# Side-chain chemistry at a minibinder interface with a formaldehyde-activating enzyme

A surface built largely from loops, with charged side chains beside aromatic and aliphatic ones, poses a chemical problem: a binder must cover the nonpolar groups without stranding the charges away from water. Here that surface belonged to the glutathione-dependent formaldehyde-activating enzyme of Roseovarius, and the binder was a 78-residue helical protein. All structures and binding outcomes were computed, and none was measured.

Target sequence: MIKGACLCGAVAFRLEGKARDILGCHCGQCRKQSGFYWAATSVADEGLVMERDDGLAWFQSSQMARRGFCKICGSGLFWKPEDAPRTVVAAASLEPGHGLKMTAHVFLEDKGDYYEIGDGLPQFARFSGGENA

Starting binder: DKYEDLKRRLAEAGYNGLTEKEAERFIRRLEKLAAMEGITERERERELEMMYQMNFDVDPDVSITREKFVEVMREFMQ

A model of the two together, with the target as the first chain:
Amino acid sequence: MIKGACLCGAVAFRLEGKARDILGCHCGQCRKQSGFYWAATSVADEGLVMERDDGLAWFQSSQMARRGFCKICGSGLFWKPEDAPRTVVAAASLEPGHGLKMTAHVFLEDKGDYYEIGDGLPQFARFSGGENA
Amino acid sequence: DKYEDLKRRLAEAGYNGLTEKEAERFIRRLEKLAAMEGITERERERELEMMYQMNFDVDPDVSITREKFVEVMREFMQ
């Protein structure tokens, strides 16, 4: 069980069940909303348990997905693809000690020009296990 | 029947475990994707790849590859 929250605490949650290894996503939406690339894990929808949702708001970021954030402090927390069984959760919102590690970079075809990646992790043009960047 | 067609196509590609709930999710998402206006071919392919990721990413026993799954979804959507 892993706990997480936004910056101000108005959105708080726990993750139950298996959480995926963290992936760094370099797609345009992830960069615009986070200000960098966005490192995130995922759990099954039933494994995301809200403990406080006073600040939780959603932005329909495409016809196929919405993004959850705290309307009070601005923290980007969730990406929820419509009609899919999992929710993607910001790694930075998780309390320390969760044991998850970032294991790859994805959507490098859309990488920003303001940074370099020097961590030696696998880099994929799109999804992990696909074409290398 | 769309469910039986999808089940058959996935079985031929190596995925025999399609549940009714999975099929409903896949069909709803594919129908939405097919109806989207202004979507590029690249964007369409990304959505199909994302379906694989969100449904099979944590399943160590999954019998279908990303490439095969995307091919089946693309053909079914047509």

Each trial mutated the baseline, the best design up to that point. Mutated positions belong to the binder, and their contact partners to the target.

## Helices 2 and 3 and neighbouring loops

Trial 1 combined R29I, M36N and D57Q. Arg29 had packed on target Met64 and hydrogen-bonded to the backbone of Met64 and Glu82, Met36 had covered Gln63 and Met64, and Asp57 had paired with Arg20. The set was predicted to be severely damaging, and no reliable pose emerged. Isoleucine's side chain cannot donate hydrogen bonds and glutamine lacks a charge, so several losses may have added up.

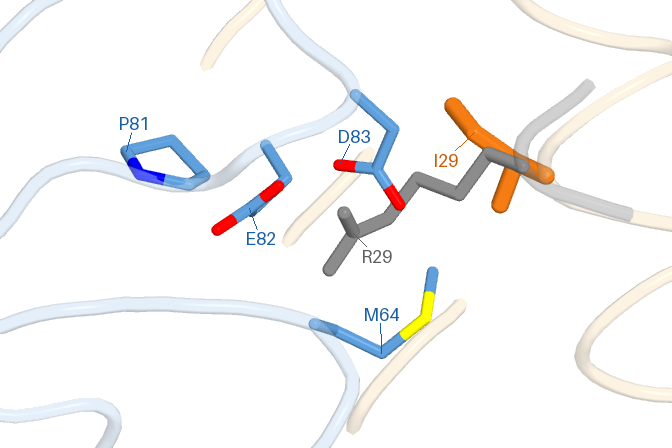
R29I near Met64, Glu82 and Asp83, with the old side chain gray, the new one orange and target residues blue. Here and below, any dashes link polar atoms that lie close in one sampled model; the text counts only contacts that most of the models share.

Trial 2 introduced M36F, E47R and M50W. Met36 had touched target Gln63 and Met64, Glu47 had touched Met64, and Met50 had lain against Trp79 and Phe127. The prediction was again severely damaging, with the binder's placement uncertain. Three larger side chains may have crowded the interface.

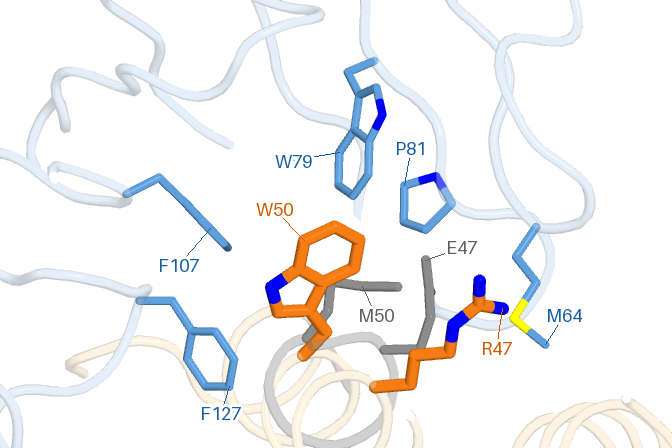
M50W and E47R with target Met64, Trp79 and Phe127.

In trial 3, L33V shortened a residue that grazed target Met64, while R42Y removed salt bridges to Glu109 and Asp110. The pair was predicted to be tolerated, leaving the baseline in place. Val33 still grazed Met64, and Tyr42 packed on and hydrogen-bonded to Glu109 and Arg126, perhaps compensating for the lost charge pairing.

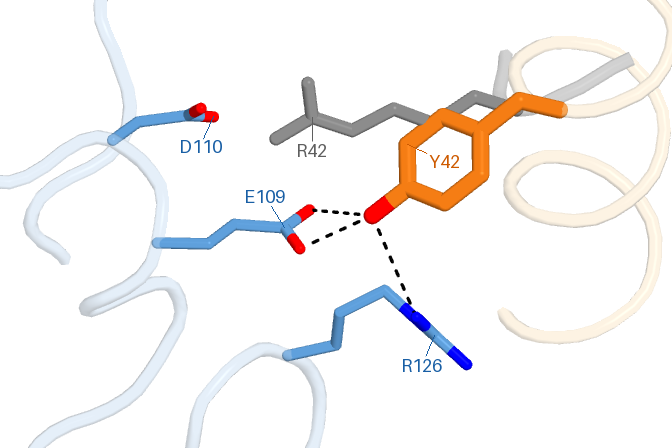
R42Y beside target Glu109, Asp110 and Arg126.

Trial 4 paired L33E, at the same marginal contact, with D57G, which removed the partner of target Arg20. This was predicted to be highly damaging, and gave no dependable complex. A charge in place of leucine, or a more flexible loop, might have unsettled the binder.

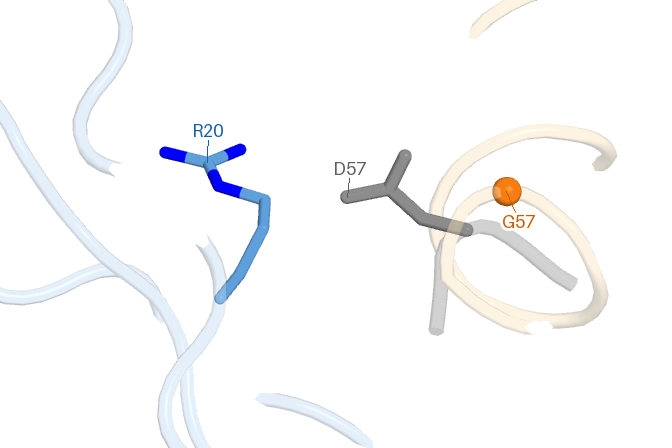
D57G near target Arg20, with the variant overlaid on the earlier design's pose.

Trial 5 made R29W, K32Q and R46H. Arg29 had engaged target Met64 and Glu82, Lys32 had packed on Met64 and paired with Asp83, and Arg46 had packed on Phe107 and paired with Glu109 and Asp110. The combination was predicted to be damaging, and its pose was uncertain. Withdrawing three positive charges from acidic surroundings was a plausible cause.

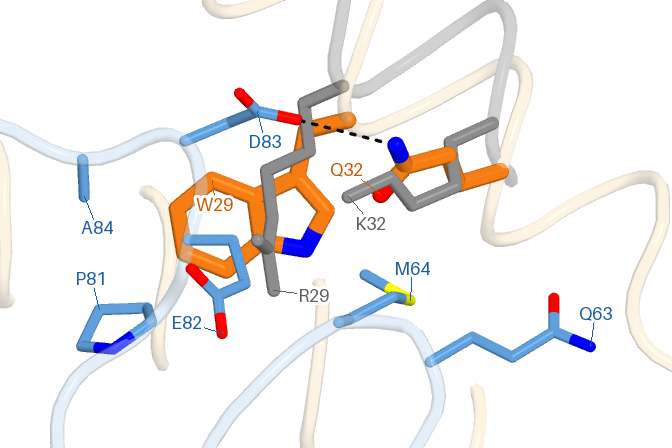
R29W and K32Q with target Met64, Glu82 and Asp83.

## The aromatic patch and its borders

Trial 6 took R46H, again giving up the salt bridges to target Glu109 and Asp110, with N55D at a contact with Pro85. These mutations were predicted to be advantageous and entered the baseline. His46 packed on both Phe107 and Phe127, while Asp55 stayed on Pro85. A compact ring may suit this aromatic surface, although the two effects were not separated. The result also pointed to positions 29 and 32 as likelier culprits in trial 5.

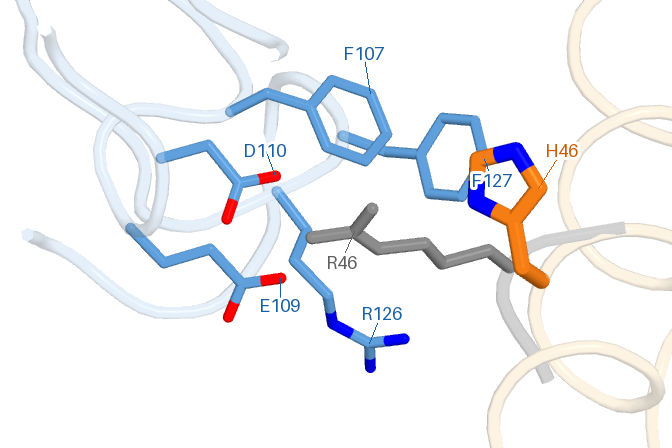
R46H among target Phe107, Glu109, Asp110 and Phe127.

Trial 7 tested R25F and M54L. Arg25 had rested on target Asp83 and Pro85, and Met54 had reached Pro81, Ala84, Arg86 and Val88. The change was predicted to be damaging. Phe25 kept its neighbours and added Ala84, but Leu54 touched only Trp79 and Pro81, and Asp55 left Pro85. Branched leucine may have fitted less well than flexible methionine, a cost apparently not offset by new contacts elsewhere with Phe127 and Ser128.

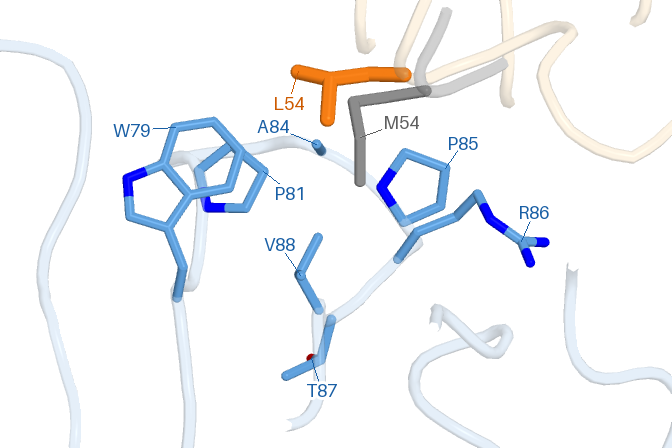
M54L with target Trp79, Pro81, Ala84, Arg86 and Val88.

Trial 8 altered loop residues through E37K and D57F. Glu37 had only brushed target Gln63, and Asp57 had no persistent partner in this baseline. The variant was nevertheless predicted to be strongly damaging. Lys37 made no lasting contact, Phe57 packed on Leu23, and binder Arg42 gained contacts with Glu109 and Asp110. These changes did not explain the decline.

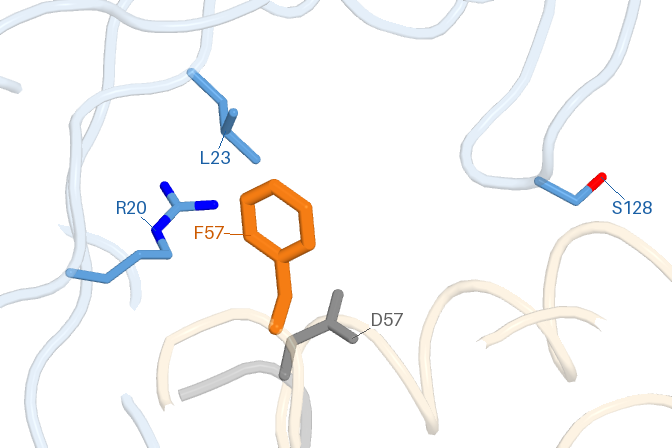
D57F near target Arg20 and Leu23.

Trial 9 joined M50V with V58D. Met50 had packed on target Trp79 and Phe127; Val58 had packed on Arg20 and Arg86 and made a backbone hydrogen bond to Lys18. Predicted to be advantageous, both mutations were carried forward. Val50 kept the aromatic contacts and added Pro81, whereas Asp58 retained only Arg20. Valine may have seated more snugly, or aspartate may have suited the basic surroundings.

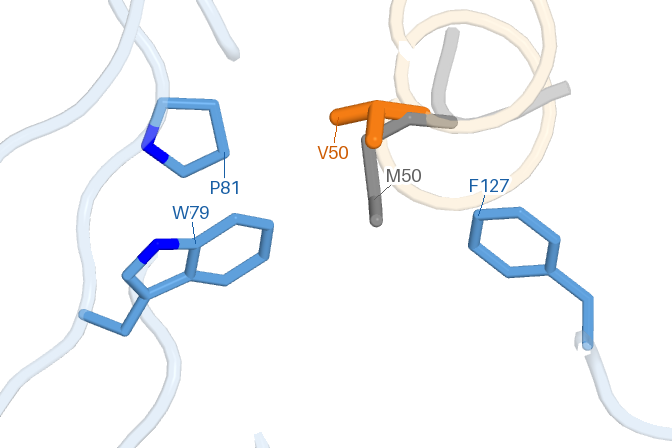
M50V against target Trp79, Pro81 and Phe127.

Trial 10 comprised E49S, Q53N and S63P. Glu49 had paired with target Arg126 and, like Gln53, packed on Phe127, while Ser63 had no stable contact. The trio was predicted to be advantageous and became part of the baseline. Ser49 stayed on Phe127, Asn53 scarcely reached it, and Pro63 remained off the interface. The contacts offered no clear reason, though proline might have stiffened its loop.

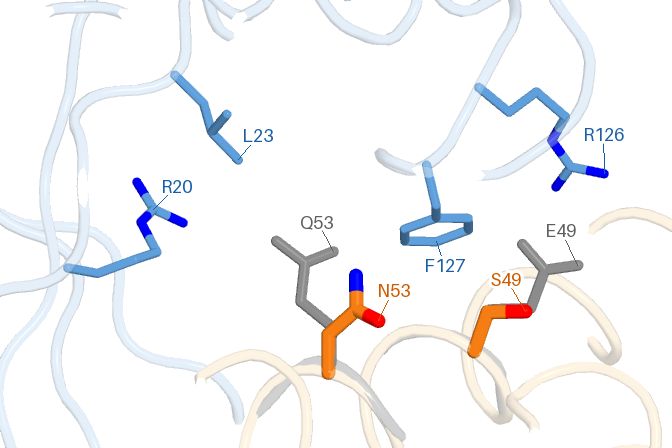
E49S and Q53N near target Arg126 and Phe127.

## Outer positions and the Arg126 edge

In trial 11, E12A and E20Q neutralized residues of helices 1 and 2 that had no regular target contact. They were predicted to be tolerated but were not retained. Neither replacement engaged the target, which probably explained the unchanged outcome.

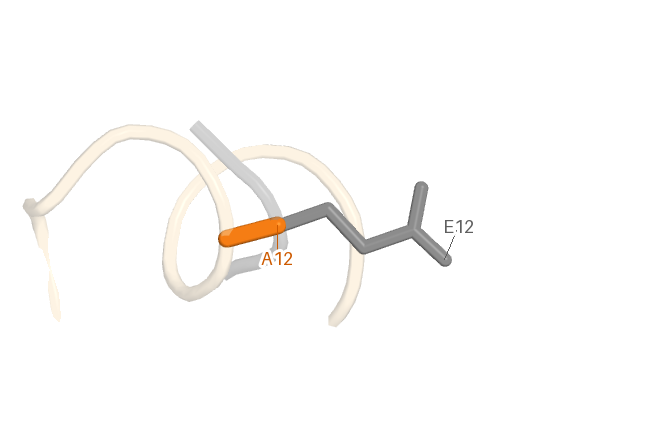
E12A, with no target residue close enough to be drawn.

Trial 12 combined A35S, at a position without steady contacts, with S49E, reverting a residue that lay on target Phe127. This too was predicted to be tolerated, and the baseline stood. Ser35 found no partner, while Glu49 kept Phe127 and recovered the Arg126 salt bridge. That bridge therefore seemed dispensable, and serine was unlikely to account alone for the gain in trial 10.

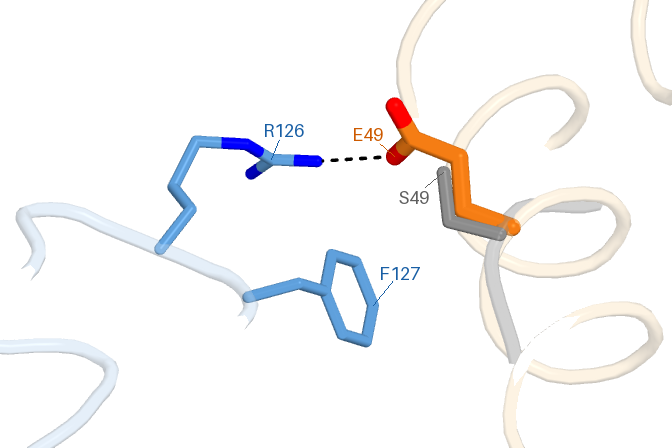
S49E beside target Arg126 and Phe127.

Trial 13 repeated S49E alongside E45T and E67K. Besides the Ser49 contact with target Phe127, Glu45 had paired with Arg126; Glu67 had no consistent partner. The outcome was predicted to be damaging. Glu49 again bridged to Arg126, but neither Thr45 nor Lys67 held a contact. Given trial 12, the cost probably came from losing the Glu45 bridge or reversing the charge at 67.

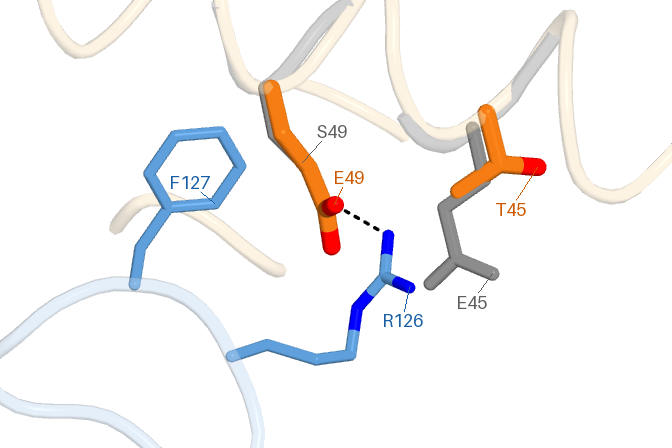
S49E and E45T with target Arg126 and Phe127.

## Helix 2 and the acidic loop

Trial 14 introduced K32Y and D58S. Lys32 had packed on target Met64 and formed salt bridges with Glu82 and Asp83, whereas Asp58 now only skimmed Lys18. The pair was predicted to be severely damaging, leaving no trustworthy pose. Loss of the lysine's charge seemed the likelier cause.

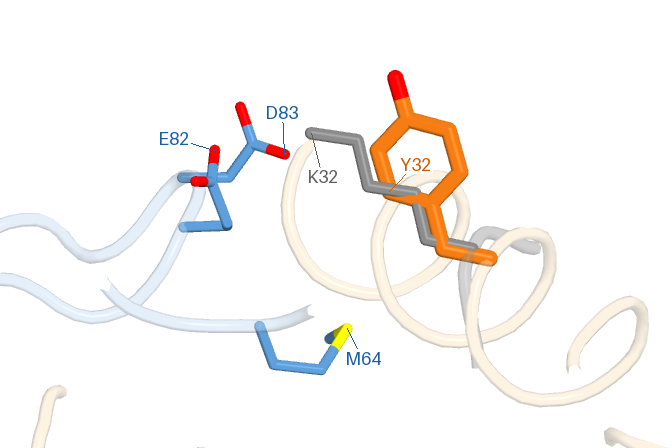
K32Y near target Met64, Glu82 and Asp83, with the variant overlaid on the earlier design's pose.

Trial 15 made R25M and R28H, replacing arginines that had respectively packed on target Pro85 and paired with Asp83. These were predicted to be highly damaging, and the binder could not be placed reliably. Shorter and mostly uncharged, histidine probably could not sustain the Asp83 bridge.

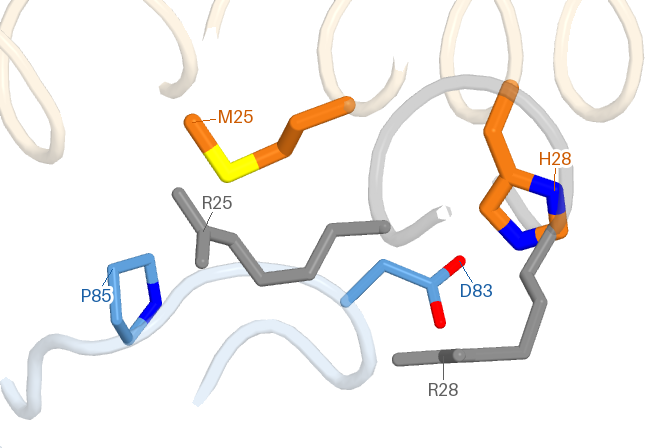
R25M and R28H beside target Asp83 and Pro85.

Trial 16 combined R25E, K32M and E47L. Arg25 had touched target Pro85, Lys32 had paired with Glu82 and Asp83, and both Lys32 and Glu47 had packed on Met64. The prediction was severely damaging, without a well-defined complex. Removing positive charge and adding a carboxylate near the acidic loop may have turned attraction into repulsion.

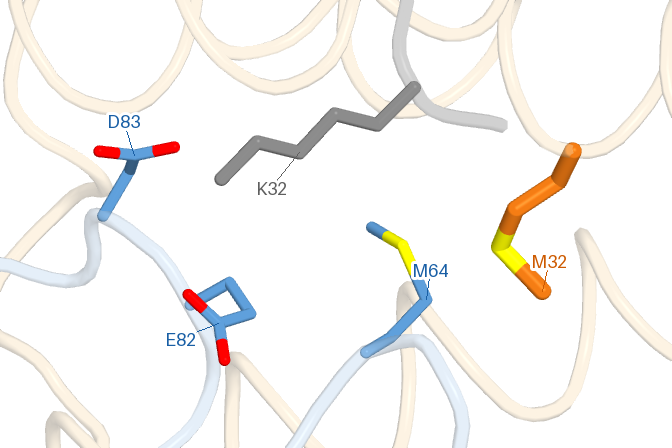
K32M near target Met64, Glu82 and Asp83, with the variant overlaid on the earlier design's pose.

## What the target favored

The best design came from trial 10 and carried R46H, E49S, M50V, Q53N, N55D, V58D and S63P. It was predicted to be highly advantageous relative to the start, with a confidently modelled interface.

Final binder: DKYEDLKRRLAEAGYNGLTEKEAERFIRRLEKLAAMEGITEREREHELSVMYNMDFDDDPDVPITREKFVEVMREFMQ

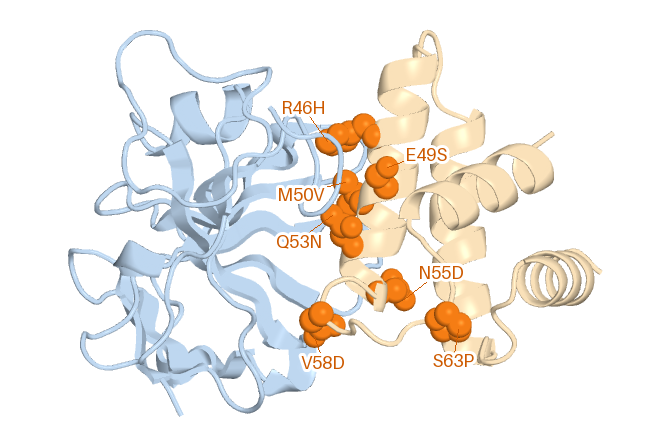
The final complex, with the target pale blue, the binder pale orange and side chains that differ from the start as orange spheres.

The predictions favored long, positive side chains at binder positions 25, 28, 29 and 32, facing target Glu82, Asp83 and Pro85. On helix 3, they favored compact His46 and Val50 against the patch of Trp79, Pro81, Phe107 and Phe127, with flexible Met54 reaching toward Val88. Around this core, binder Met36 and Glu47 covered target Met64, and an acidic residue at 45 paired with Arg126. Positions 42 and 49 accepted either charged or neutral polar residues.

The predictions argued against stripping positive charge from helix 2, adding bulk near target Met64 and Trp79, or replacing binder Asp57, despite its inconstant contacts. Because every trial changed several residues, these preferences remained inferences from combinations.